User: The target is a bacterial purine catabolism regulatory protein, possibly just one domain of it: MTACPLAGVAAAAAARAEVDRVFDSAQRHPGAIGQVTTVDEARTTVLLDEIVSQVAAQPRLVDPRVRALREQEPMLATTLQAFLDGFGDIGAIAQRLHVHPNTVRYRIRRVEKLLATSLDDPDDRLVLALALRATEV

The starting binder is a nanobody: QVQLQESGGGLVQAGGSLRLSCVASGRIPSDYQQVWFRQAPGKERKFVAAIHDGDTMYAESVKGRFTISRDNAKNTVHLQMNSLKPEDTAVYYCHSVRGIGKDQYWGKGTQVTVSS

Predicted structure:
Amino acid sequence: MTACPLAGVAAAAAARAEVDRVFDSAQRHPGAIGQVTTVDEARTTVLLDEIVSQVAAQPRLVDPRVRALREQEPMLATTLQAFLDGFGDIGAIAQRLHVHPNTVRYRIRRVEKLLATSLDDPDDRLVLALALRATEV
Amino acid sequence: QVQLQESGGGLVQAGGSLRLSCVASGRIPSDYQQVWFRQAPGKERKFVAAIHDGDTMYAESVKGRFTISRDNAKNTVHLQMNSLKPEDTAVYYCHSVRGIGKDQYWGKGTQVTVSS
Repeated sequence: MTACPLAGVAAAAAARAEVDRVFDSAQRHPGAIGQVTTVDEARTTVLLDEIVSQVAAQPRLVDPRVRALREQEPMLATTLQAFLDGFGDIGAIAQRLHVHPNTVRYRIRRVEKLLATSLDDPDDRLVLALALRATEV
Repeated sequence: QVQLQESGGGLVQAGGSLRLSCVASGRIPSDYQQVWFRQAPGKERKFVAAIHDGDTMYAESVKGRFTISRDNAKNTVHLQMNSLKPEDTAVYYCHSVRGIGKDQYWGKGTQVTVSS
């Protein structure tokens, strides 16, 4: 099986585009993409960033109460995002935010009441996590 | 199934007051949040106020002037709007929601116009 010269040009263009996407994602998320040794190792971060970008570009995909939460109750929004990103590790969240674990629990209960949701619901968690990332400054 | 209908909008002078009501055609369960949004011409729909289980949240632009309340016996949500400003001119929408994007109902809106 012999390679066609035009196939080599197309493959090079595709590789270049993928490298550009990894580079752009690394610029936006330097801590998430440490030392990138291959494009495959960065693929999850790039895919998530592309998904979040699509959500951010279509305001109807974001529950407007999430933007309201960020504006009116920023400490609740910050705590919620940490909770979702850290799989609910109260101790780690409390340490990161420099507050008592009971403060984290109180804020999460308050968020659940304000949004009329349970953070045990996996679909609500996923949609909310995307919405919070899409509304980051 | 459930349909929301807003009422109480109209024309009012700056500094005046209006009371909006939102009546549901069926019973809205207690675990639904009740929310008011507003949309000025050519602008995005913006959050105004929410109430769930006695907890309230208000947009900064309306704090101290607007009050949301729920009358469970009448299956009605109210928005008391005091000290109205021309910037409050918008179509006001009632919204009932549970969870994130799962179960939601929207009203058709009521116009509020505040003249200077």

Where does it sit?

Advisor: On a mostly helical surface formed by target residues from Arg60 to Glu73 and from Lys113 to Leu128. Numbering is sequential along each chain, with no antibody scheme. Every structure and effect described here is computed, not measured.

User: Binder Tyr32, in CDR1, grazes target Ala116. Is Tyr32Lys deleterious to binding?

Advisor: No, it is predicted to be neutral. Lysine finds no steady contact, and the tyrosine probably contributes little. The start remains the working design.

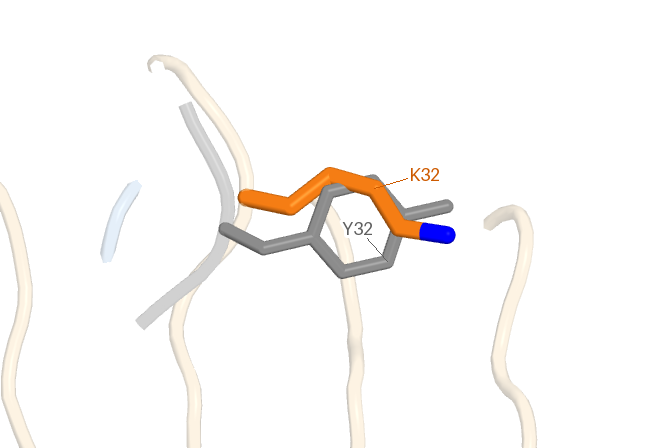
Tyr32Lys, with no target residue near enough to draw; close-ups show old side chains gray, new ones orange and target residues blue. The close-ups each come from a single predicted structure, whose polar contacts are dashed; the text follows the consensus of the predictions, so the two can differ.

User: In CDR3, Gly99 makes backbone hydrogen bonds to target Arg65 and Ala116. Does Gly99Ser sacrifice binding strength?

Advisor: Yes, predicted strength falls sharply. No reliable pose emerges; serine may disturb the loop without offering anything in return.

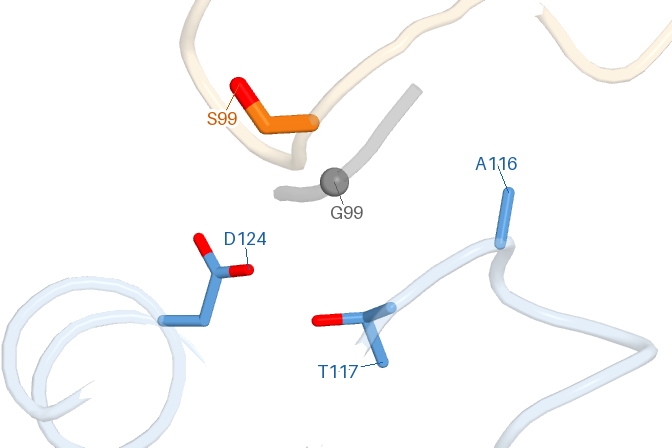
Gly99Ser beside target Ala116, Thr117 and Asp124.

User: His52, in CDR2, rests against target Lys113 and Ala116 and hydrogen-bonds to the Lys113 backbone. Is binding diminished in the His52Gln variant?

Advisor: Yes, predicted binding is diminished. The placement becomes uncertain, perhaps because flexible glutamine cannot replace the ring's packing.

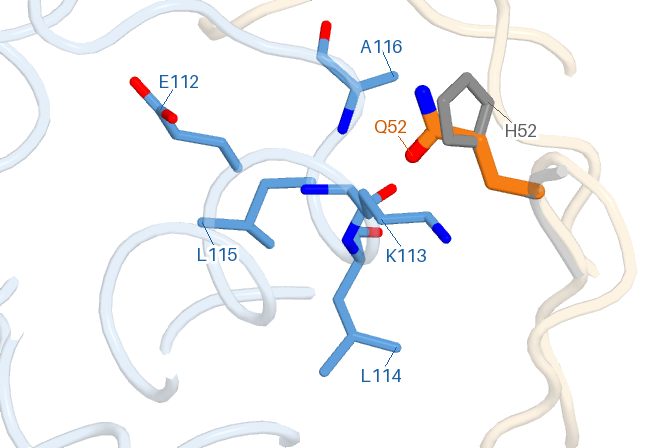
His52Gln laid onto the earlier pose, near target Lys113, Leu114 and Ala116.

User: CDR3's Val97 lies against target Arg65. Is Val97Glu deleterious?

Advisor: Yes, severely so in the prediction, with no dependable pose. Although glutamate could pair with arginine, this spot seems to suit compact nonpolar packing.

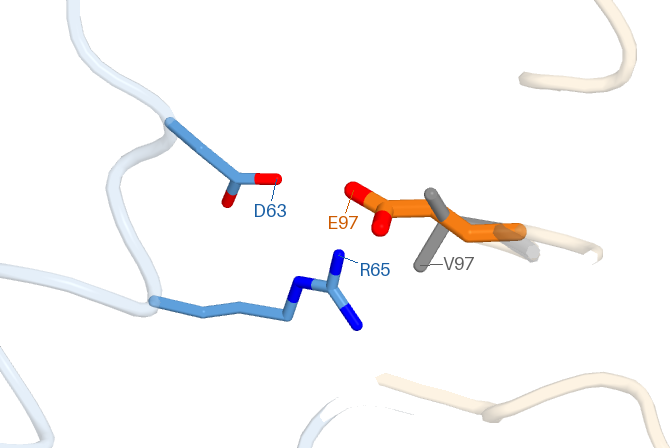
Val97Glu laid onto the earlier pose, beside target Asp63 and Arg65.

User: Does Gly99Ala, at the glycine bonded to target Arg65 and Ala116, sacrifice strength?

Advisor: Yes, the computed loss is large. The complex is again unsettled, so keeping the side chain small is apparently not enough.

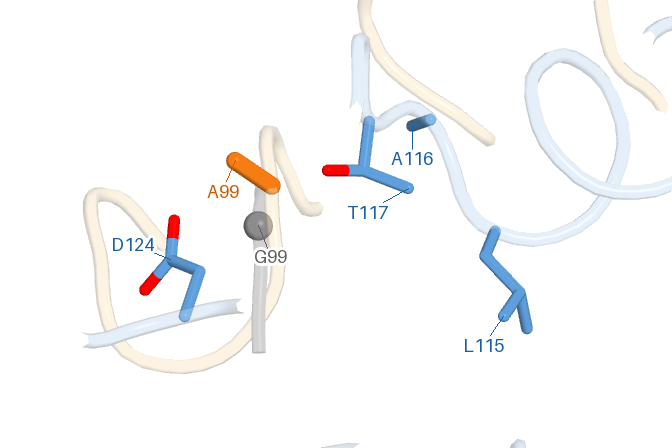
Gly99Ala near target Leu115, Ala116, Thr117 and Asp124.

User: CDR1's Asp31 just brushes target Ala116. Is binding diminished with Asp31Trp?

Advisor: Yes, modelled binding weakens. The pose is uncertain, and losing such a faint contact does not explain why.

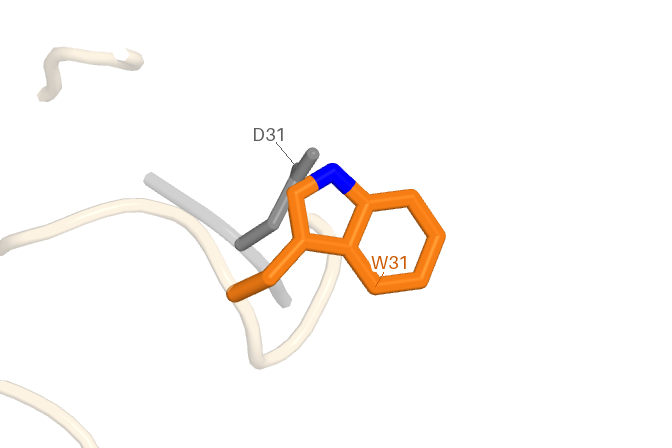
Asp31Trp, with no target residue close enough to show.

User: Back at Tyr32, with its light touch on target Ala116, is Tyr32Asn deleterious?

Advisor: No, it is expected to be neutral. Like lysine, asparagine makes no lasting contact, suggesting a peripheral position. The working design is still the start.

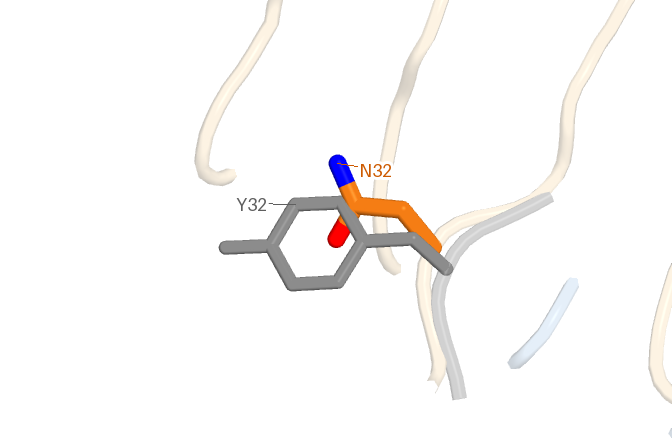
Tyr32Asn, with no target residue within drawing range.

User: His95, at the base of CDR3, has no steady target contact. Does His95Tyr sacrifice strength?

Advisor: No, predicted strength improves, and this becomes the working design. Tyrosine packs against target Pro64 and Arg65, plausibly because its larger ring reaches further. Elsewhere, binder Met57 gains contact with target Leu114, while Gly99 loses its bond to Ala116.

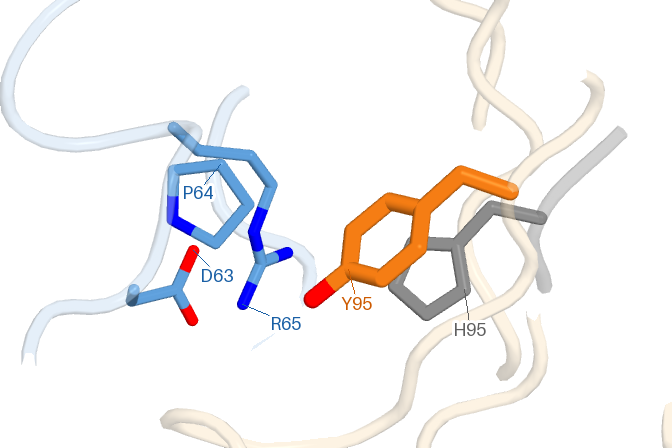
His95Tyr beside target Asp63, Pro64 and Arg65.

User: Gly99 retains its backbone bond to target Arg65. Is binding diminished with Gly99His?

Advisor: No, predicted binding is about the same, and the swap is not kept. Histidine touches and hydrogen-bonds to target Asp124, while binder Lys102 loses its salt bridges to Asp121 and Asp124. The gain may offset the losses, though the background also differs from the earlier Gly99 steps.

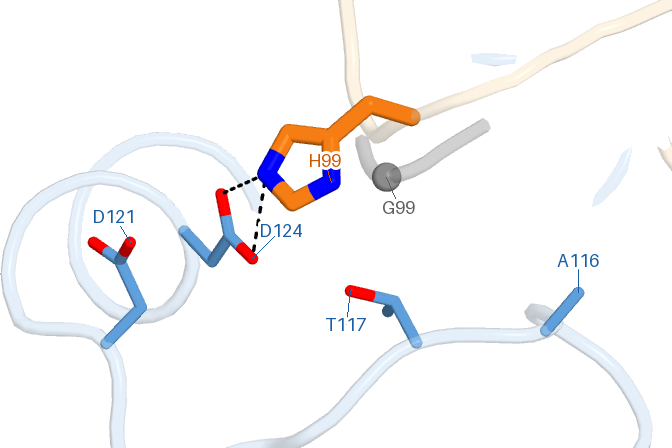
Gly99His near target Ala116, Thr117, Asp121 and Asp124.

User: Tyr95 now leans on target Pro64 and Arg65. Is Tyr95Lys deleterious?

Advisor: Yes, the prediction is much worse, with no trustworthy pose. Lysine gives up the ring and probably puts a positive charge near Arg65.

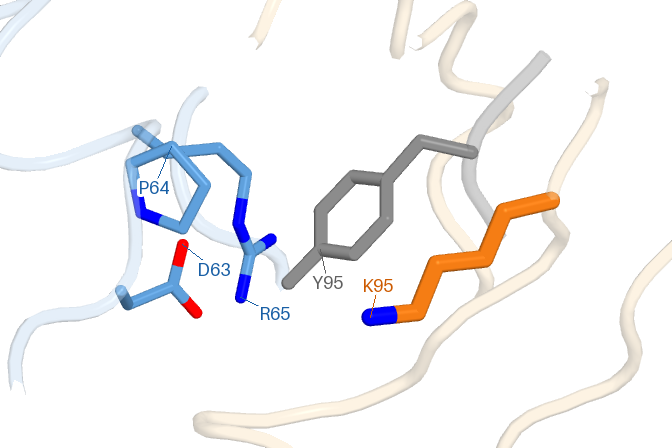
Tyr95Lys beside target Asp63, Pro64 and Arg65.

User: Does Gly99Leu, where the backbone bonds to target Arg65, sacrifice strength?

Advisor: Yes, heavily, as modelled. No clear placement results. Bulk alone is an unlikely cause, since histidine is tolerated, but leucine cannot offer that hydrogen bond to Asp124.

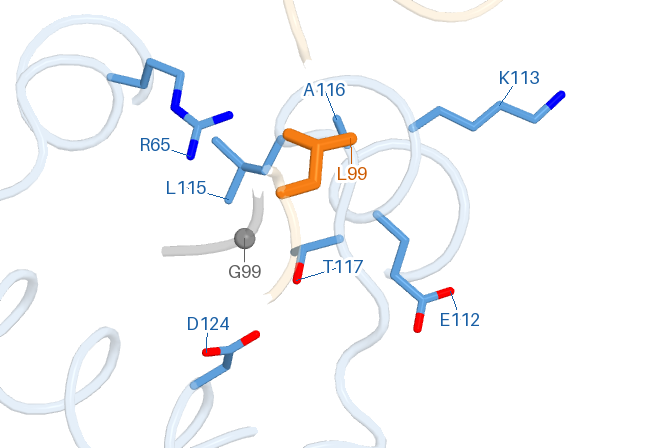
Gly99Leu laid onto the earlier pose, near target Arg65, Ala116 and Asp124.

User: Gly101, also in CDR3, hydrogen-bonds through its backbone to target Asp63. Is binding diminished with Gly101Arg?

Advisor: Yes, computed binding drops. Arginine only skims target Arg60, Asp63 and Pro64. Losing the backbone bond may be the cost, even though binder Gly99 regains its bond to Ala116.

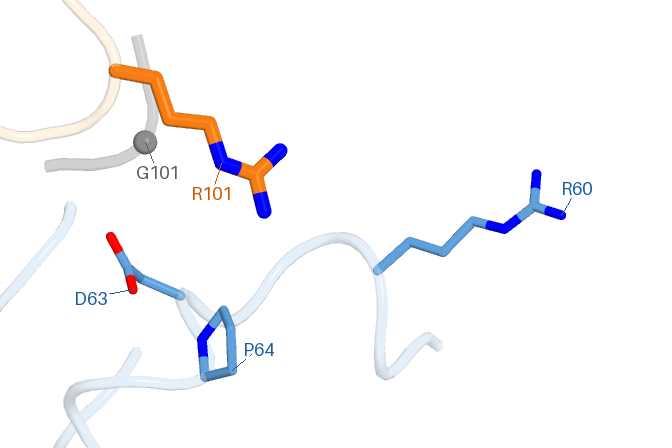
Gly101Arg beside target Arg60, Asp63 and Pro64.

User: Is Tyr95Phe deleterious, at the ring against target Pro64 and Arg65?

Advisor: No, it is predicted to be advantageous, and it joins the working design. Phenylalanine keeps only the Pro64 contact, while binder Phe47 leaves target Ala68 and binder Asp55 loses its salt bridge to Lys113. These losses do not explain the gain; perhaps a purely nonpolar ring suits the proline better.

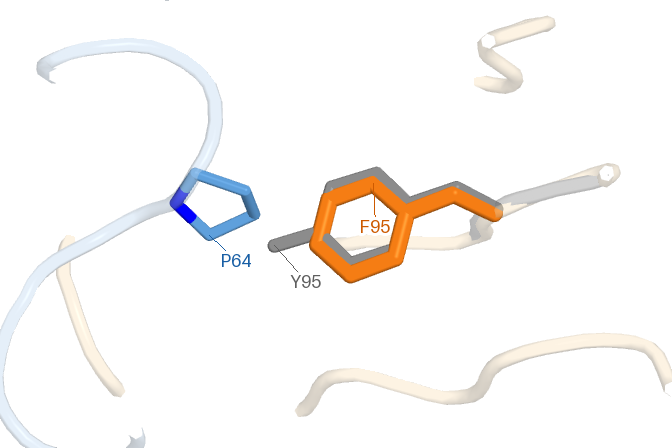
Tyr95Phe beside target Pro64, with the old binder laid onto the new pose.

User: CDR3's Ile100 nestles among target Thr117, Asp124, Val127 and Leu128. Does Ile100Phe sacrifice strength?

Advisor: Yes, a great deal of predicted strength is lost. The ring reaches Asp63 and Leu115 but loses Val127, and the binder shifts. It is probably the wrong size or shape for this pocket.

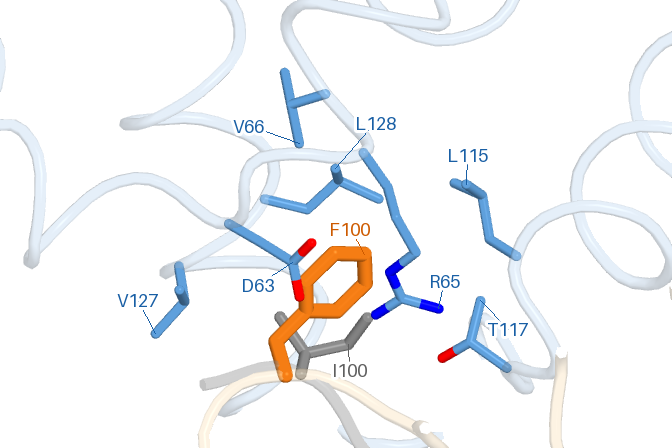
Ile100Phe among target Asp63, Leu115, Thr117, Val127 and Leu128.

User: Asp103, further along CDR3, makes no stable target contact. Is binding diminished with Asp103Ser?

Advisor: No, it is undiminished in the prediction. Serine makes none either, so this side chain likely matters little. The working design keeps aspartate.

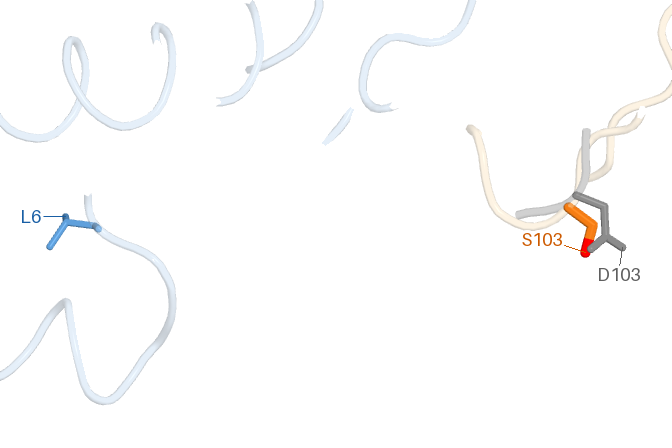
Asp103Ser with target Leu6.

User: CDR2's Met57 sits against target Leu114. Is Met57Trp deleterious?

Advisor: No, the predicted advantage is large, and the working design takes it. Tryptophan covers target Ala68, Leu69 and Leu114, and binder Phe47 returns to Ala68. The broad ring likely buries this hydrophobic patch more fully than methionine can.

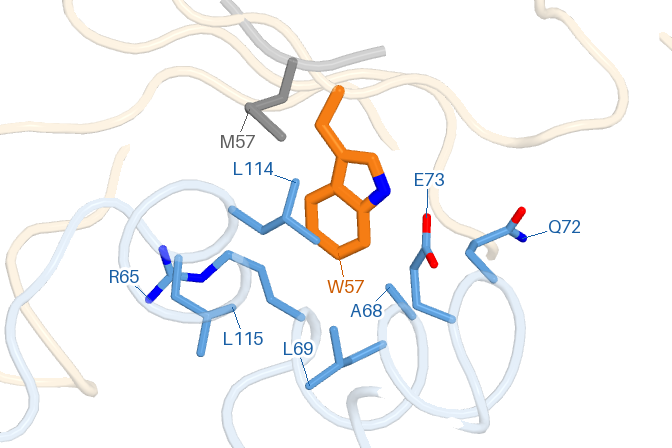
Met57Trp near target Ala68, Leu69, Gln72 and Leu114.

User: Ile100 still contacts target Thr117, Asp124, Val127 and Leu128. Does Ile100Asp sacrifice strength?

Advisor: Yes, predicted strength falls steeply, and no convincing pose remains. Aspartate would presumably bury a charge in a greasy pocket, next to the like-charged Asp124.

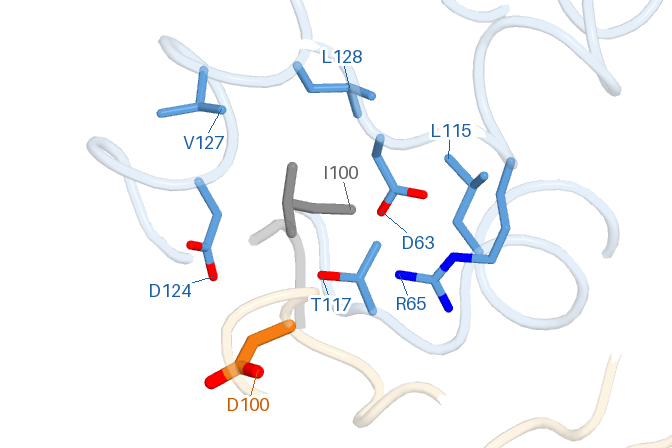
Ile100Asp near target Thr117, Asp124, Val127 and Leu128.

User: Which design comes out best overall?

Advisor: The one carrying Met57Trp and His95Phe, reached by way of tyrosine. Its interface is confidently modelled, and it is predicted to bind far better than the start.

Its sequence is: QVQLQESGGGLVQAGGSLRLSCVASGRIPSDYQQVWFRQAPGKERKFVAAIHDGDTWYAESVKGRFTISRDNAKNTVHLQMNSLKPEDTAVYYCFSVRGIGKDQYWGKGTQVTVSS

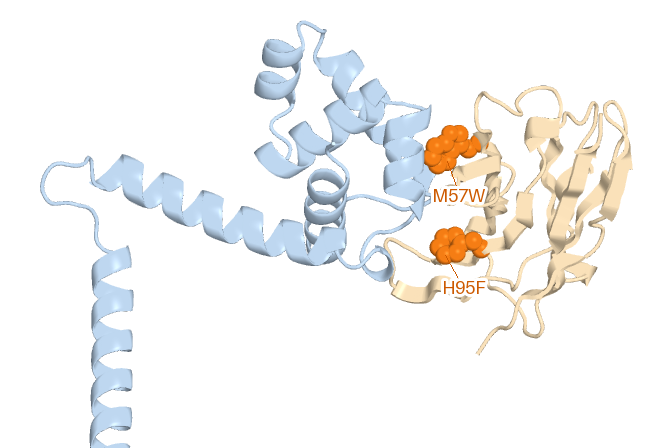
The final complex, target pale blue and binder pale orange, with the side chains changed from the start as orange spheres.

User: What does this target want from a binder?

Advisor: The predictions favor well-fitted nonpolar side chains at three places: tryptophan at binder position 57 over target Ala68, Leu69 and Leu114; phenylalanine at 95 against Pro64, which binder Phe37 and Trp106 also touch; and isoleucine at 100 beside Val127 and Leu128.

They also favor keeping binder Val97 against Arg65, His52 against Ala116, Asp31, and glycines at 99 and 101, although histidine is tolerated at 99. Binder Gln33 hydrogen-bonds to Arg65 and the Leu114 backbone, Lys102 pairs with Asp121 and Asp124, and Lys46 with Glu71, but no swap tests those three residues. Positions 32 and 103 appear forgiving.

They disfavor the charged residues tried at 95, 97, 100 and 101, phenylalanine at 100, glutamine at 52, tryptophan at 31, and serine, alanine or leucine at 99.